# Mutating a minibinder against a carboxymuconolactone decarboxylase family protein

The target was a carboxymuconolactone decarboxylase family protein from Pseudomonadota.

Target sequence: MTQLRLPYYQLSASVIEPMRAALGALEKGPLDNIIIELVFLRVSQINGCAYCLDMHSKALRKADYPQGKLDQLAGWRVSHAYSDKERAALAWAESLTLIAATGAPDGDYEPLKAQFSDVEISELTFAIGLMNAFNRLAVGMRQ

Starting binder sequence: SNRFMGPFWRFVDFWKKVMAALKKKHKAGGTEDDARVILLKAVEQLKEMGLPNYISQAEVDFEQFLKEINQ

The two are predicted to dock like this:
Amino acid sequence: MTQLRLPYYQLSASVIEPMRAALGALEKGPLDNIIIELVFLRVSQINGCAYCLDMHSKALRKADYPQGKLDQLAGWRVSHAYSDKERAALAWAESLTLIAATGAPDGDYEPLKAQFSDVEISELTFAIGLMNAFNRLAVGMRQ
Amino acid sequence: SNRFMGPFWRFVDFWKKVMAALKKKHKAGGTEDDARVILLKAVEQLKEMGLPNYISQAEVDFEQFLKEINQ
Repeated sequence: MTQLRLPYYQLSASVIEPMRAALGALEKGPLDNIIIELVFLRVSQINGCAYCLDMHSKALRKADYPQGKLDQLAGWRVSHAYSDKERAALAWAESLTLIAATGAPDGDYEPLKAQFSDVEISELTFAIGLMNAFNRLAVGMRQ
Repeated sequence: SNRFMGPFWRFVDFWKKVMAALKKKHKAGGTEDDARVILLKAVEQLKEMGLPNYISQAEVDFEQFLKEINQ
């Protein structure tokens, strides 16, 4: 399928434009953009967003993120390649993406405190929420 | 322009300008042929921007525009 179900960017410009601006704010914020891209890629794997998978994997390769870590990302829980910081961010990303099943328990939240400031945790949480929203738009509208 | 926004949103920003031009031409009394000239130029620009995969969506959006002005 090569066309959208709806041109939502045109039909609802007043809704999507603030959402895009929020991504801009995250880019300029204190949270490491590589962590954001990694989380975006993992969320997109879980939600099956083909467009987002292509975009975020390319962004990480362009930033010289190790190819082996990209290849192993879906298996991050059992891989030795990821730092404690990356693991905390990935656990939170999965917890919030699958929130109906997980409830975002303390076990997924508390490890963030050793790796990130309060502002960074707040922005990570917004990043995960926004990526889920964009994944739903892309998948739902066949982007 | 944001590092987290990809080629889809570059198409969207470009297409907003094309739609503005289409609406302006229509308000000035332009014909469907005038609108198709604007579309043809937009298609060539998409190729030059490295976004040829969005041409089919542009054509769909254009046909929707034509339906809306004929209502």

None of these binders was made or assayed; all structures and binding effects are predictions.

1. The first design carried Q57M in binder helix 3, where glutamine had touched target L4 and hydrogen-bonded to its backbone. Predicted binding improved greatly, and this design became the current lead. M57 lay against target L4, Y9 and Q143, suggesting that a flexible nonpolar chain was worth more here than the hydrogen bond.

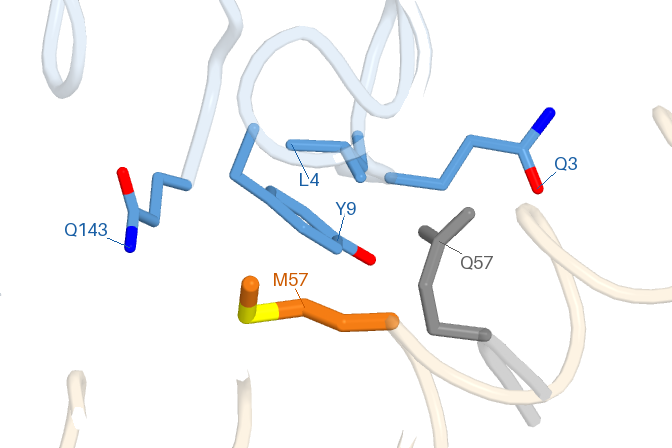
Q57M beside target Q3, L4, Y9 and Q143, with the old side chain gray, the new one orange and target residues blue. Here and below, any dashes link polar atoms that lie close in one sampled model; a bond that most other predictions lack is treated as absent in the text.

2. W9L in helix 1 was paired with D61G in helix 3. W9 had covered target I16, R20, L23 and F134, while D61 had touched target P7 and Q10 and hydrogen-bonded to Y9. With both introduced, the binder became weaker in the prediction. L9 reached only target R20, and the G61 backbone bonded to target Q10. Leucine probably left a hydrophobic patch uncovered, although this design alone could not separate the mutations.

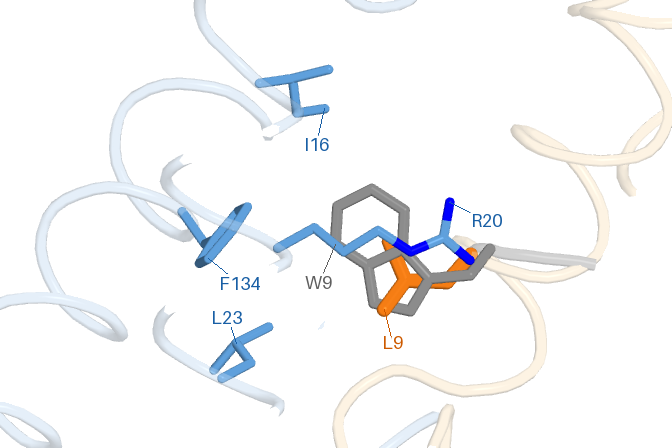
W9L beside target I16, R20, L23 and F134.

3. V60F enlarged a helix 3 residue that had rested on target L4. Affinity was expected to decrease sharply. The binder shifted, and F60 found no lasting contact, suggesting that the ring did not fit where valine had.

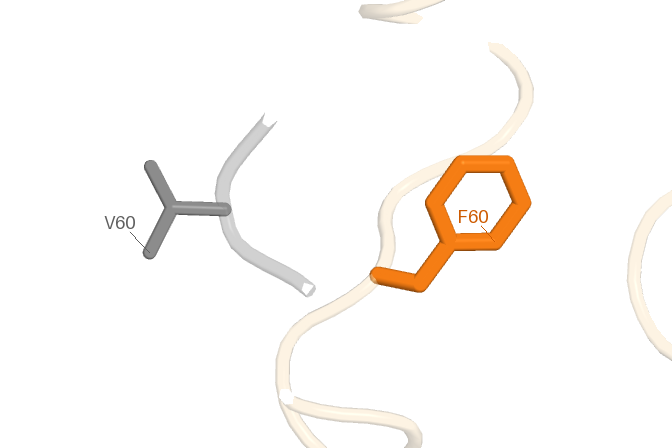
V60F, with the old binder laid onto the new pose.

4. F4D altered the binder's N-terminal loop, where phenylalanine had nestled among target L23, L26, E27, N33, I36, E37 and F40. Versus the current lead, this design was predicted to bind far worse. It could not be placed reliably on the target. A carboxylate was probably unwelcome in a largely hydrophobic pocket bordered by glutamates.

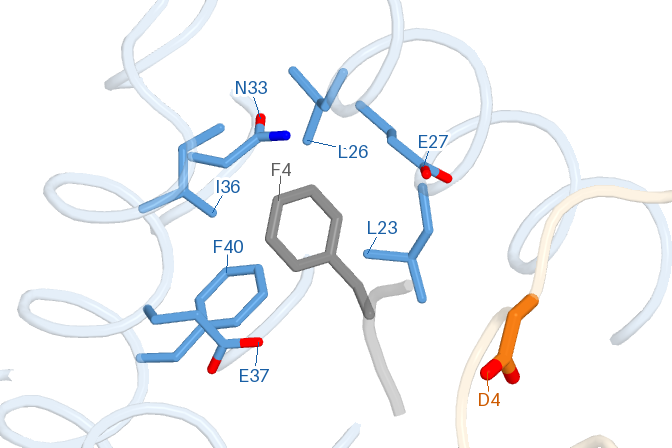
F4D laid onto the earlier pose, near target L23, E27, I36, E37 and F40.

5. R3K changed the neighboring loop residue, which had touched target E27 and N33 and bonded to E27 through its backbone. Following this mutation, the modelled complex was much less stable. Its geometry was too uncertain for contacts to explain the loss, but positive charge alone apparently could not replace arginine's broad guanidinium group.

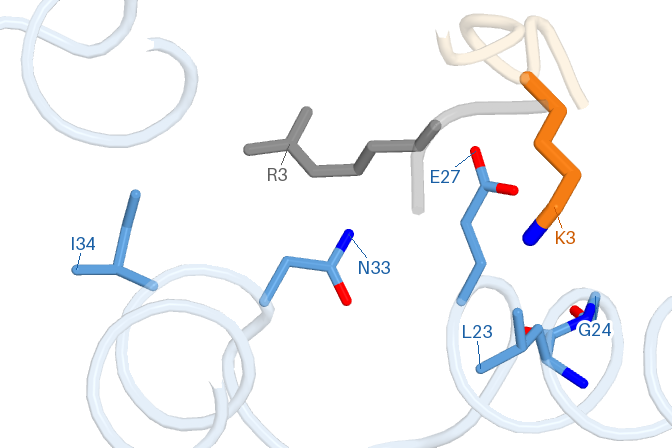
R3K laid onto the earlier pose, near target E27 and N33.

6. D61G alone removed the side chain that had met target P7, Y9 and Q10. Computed binding improved, making this the current lead. The G61 backbone and binder W15 both gained hydrogen bonds to target Q10, and binder Q64 reached target L11. Removing the aspartate may have let these surfaces settle together. The result also implicated W9L in the loss in design 2.

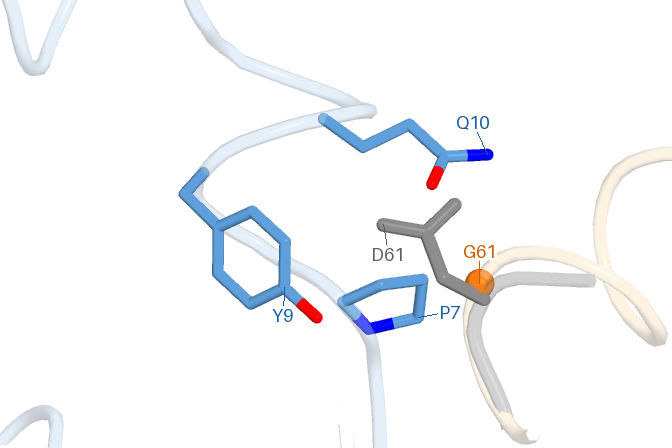
D61G beside target P7, Y9 and Q10.

7. R3Y in the loop accompanied E68F in helix 3. R3 had lain against target E27, while E68 had only grazed target L11. Once both were introduced, the design became a much weaker predicted binder. Y3 kept the backbone bond to target E27 but leaned on R20 and G24, and F68 had no steady partner. Losing arginine was a plausible cause, given design 5, but E68F could have contributed.

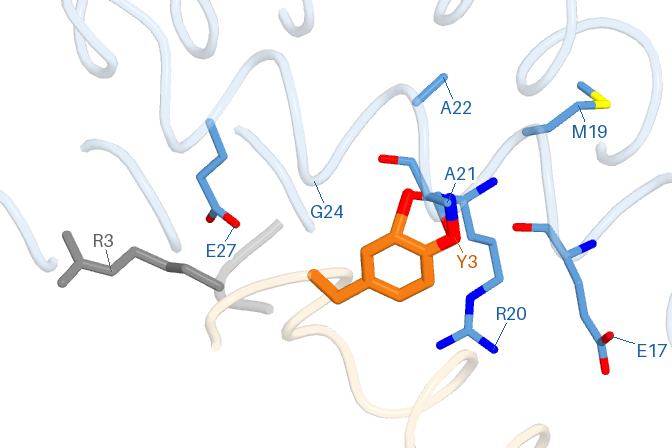
R3Y near target R20, G24 and E27, with the old binder laid onto the new pose.

8. Y54H and S56N both changed helix 3. Y54 had touched and hydrogen-bonded to target Y51, whereas S56 had made no consistent contact. Affinity was predicted to increase, and the pair joined the current lead. H54 preserved the interactions with target Y51, while N56 met target Q3 and bonded to the L4 backbone. Binder M5 and P7 also reached target M131 and M55, respectively. Asparagine's longer reach may have helped, though neither mutation was examined alone.

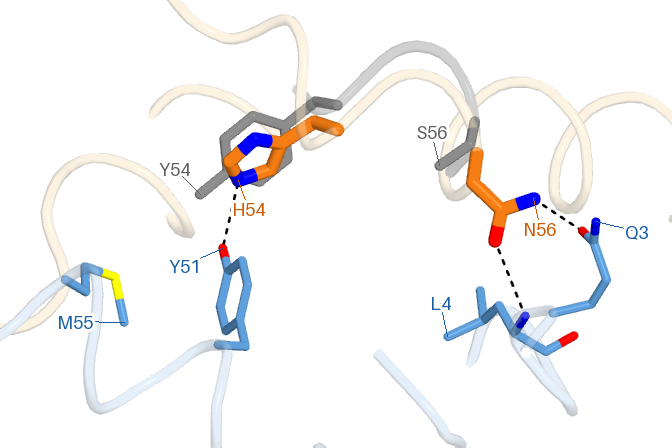
Y54H and S56N beside target Q3, L4, Y51 and M55.

9. F11S in helix 1 was combined with N56H. F11 had rested on target Y9, and N56 had engaged target Q3 and L4. Compared with the current lead, the design bound far worse in the model. S11 made no lasting contact, and H56 merely brushed target T2 and L4. The lost aromatic packing, the lost hydrogen bond or both could have been responsible.

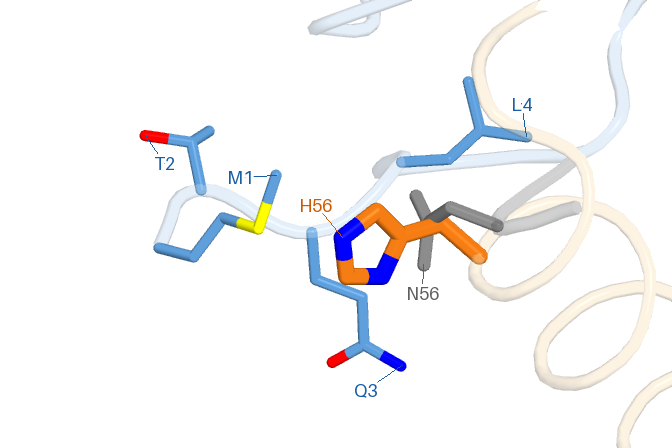
N56H beside target T2, Q3 and L4.

10. Q64Y replaced a helix 3 glutamine lying against target P7 and L11. Afterward, the predicted complex was about equally stable, so the current lead stayed. Y64 kept both contacts and added target L6, suggesting that this site had room for a ring but little need of one.

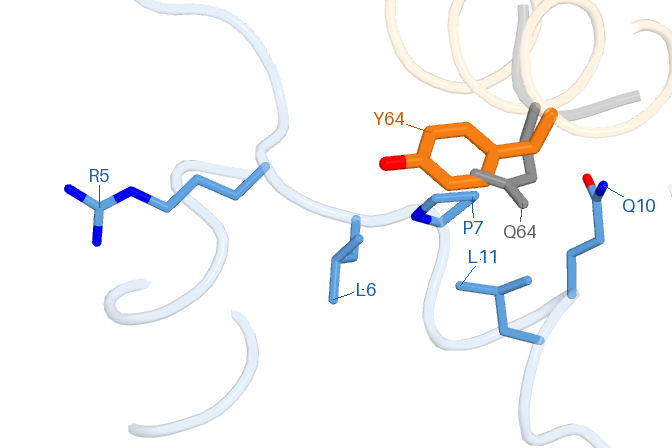
Q64Y beside target L6, P7 and L11.

11. S1N changed the binder's first residue, which had hydrogen-bonded to target E27. Predicted binding remained comparable, and serine was retained. N1 only skimmed target R20 and E27, so the original bond, at a presumably mobile chain end, probably contributed little.

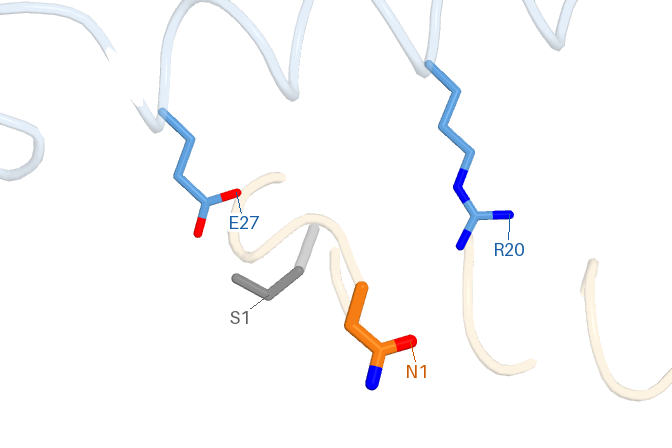
S1N beside target R20 and E27.

12. N2H replaced a loop asparagine that had hydrogen-bonded to target R20. The modelled binder became neither tighter nor weaker, and the mutation was not kept. H2 rested against target R20 without the bond, which was apparently dispensable or offset by packing.

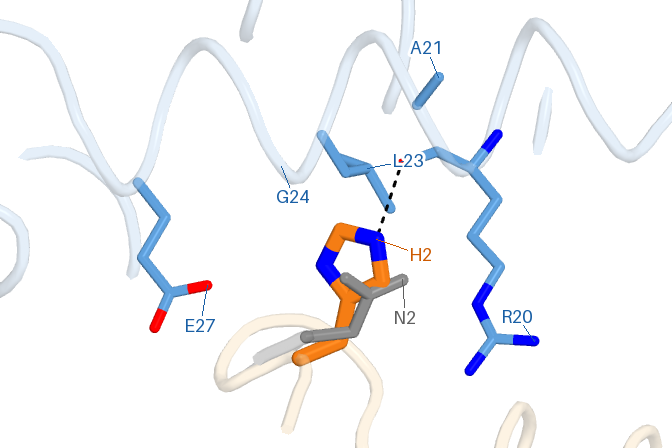
N2H near target R20, G24 and E27.

13. M19I in helix 1 was paired with G61N. Both old residues had engaged target Q10, M19 by packing and G61 through its backbone. With this pair, affinity was expected to fall steeply. I19 scarcely reached target Q10, and N61 bonded to target Y9 instead. Binder W15 lost its packing on that tyrosine, and binder M57 its backbone bond to it. A side chain at position 61 may have disturbed these neighbors, although M19I could also have mattered.

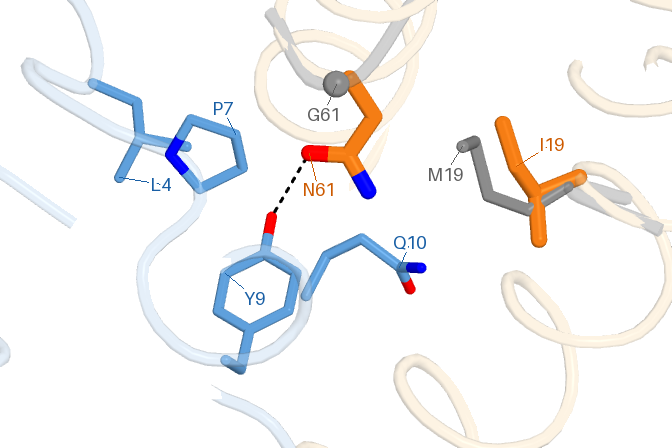
G61N and M19I near target L4, P7, Y9 and Q10.

14. G61Y and E68Y replaced the glycine bonded to target Q10 and the glutamate at the edge of target L11. Versus the current lead, predicted binding was far worse. Y61 touched target L4, P7 and Y9 and bonded to Y9, while Y68 found no stable partner. Binder W15 and M19 lost their packing on target Y9 and Q10, respectively. The ring at position 61 seemed to gain contacts at other residues' expense, but its effect was not isolated.

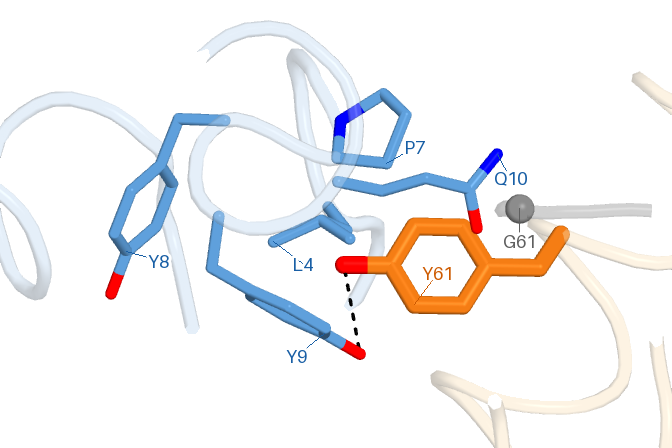
G61Y beside target L4, P7, Y9 and Q10.

15. N2A removed the loop amide that had bonded to target R20. Following this mutation, the computed complex was about as stable as before, and the current lead stood. A2 made only glancing contact with target R20 and E27. Together with N2H, this suggested that the bond mattered little.

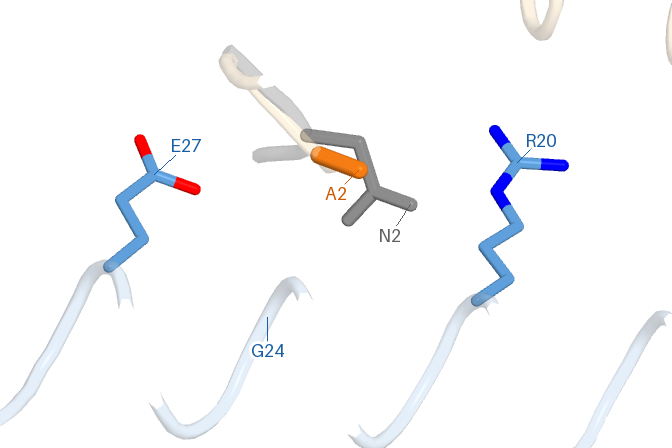
N2A near target R20, G24 and E27.

16. F4I replaced the loop phenylalanine seated among target L23, L26, E27, N33, I36, E37 and F40. Predicted binding remained comparable, and F4 was retained. I4 still touched target L23, E27, I36 and F40, although binder R3 lost its packing and salt bridge with E27. Set beside F4D, this implied that the pocket needed a hydrophobic group, though not necessarily an aromatic one.

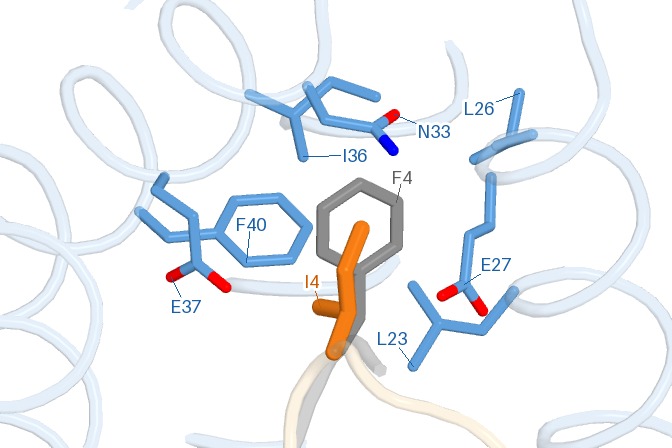
F4I beside target L23, E27, I36 and F40.

The best overall was design 8, which carried Y54H, S56N, Q57M and D61G and was predicted to bind far better than the starting binder.

Final binder sequence: SNRFMGPFWRFVDFWKKVMAALKKKHKAGGTEDDARVILLKAVEQLKEMGLPNHINMAEVGFEQFLKEINQ

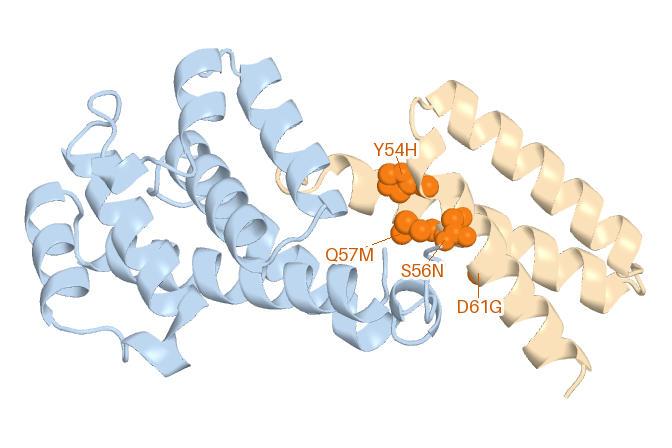
The final complex, with the target pale blue, the binder pale orange and side chains that differ from the start as orange spheres.

In the binder's loop and helix 1, the predictions favored arginine at position 3 beside target E27, a hydrophobic residue at 4 against target L23, I36 and F40, and tryptophan at 9 over target I16, R20, L23 and F134. Binder F8, F11 and W15 gathered around target Y9, and binder D13 and K16 formed salt bridges with target R20 and E17, though none of these was varied alone.

In helix 3, the predictions favored methionine at 57, compact valine at 60 and glycine at 61, with histidine at 54 and asparagine at 56 together supplying hydrogen bonds to target Y51 and L4. Binder positions 1, 2 and 64 tolerated the substitutions tried. The changes to avoid were lysine at 3, negative charge at 4 and a bulky ring at 60. Paired mutations also argued, less directly, against shrinking the aromatics at 9 and 11 or restoring a side chain at 61.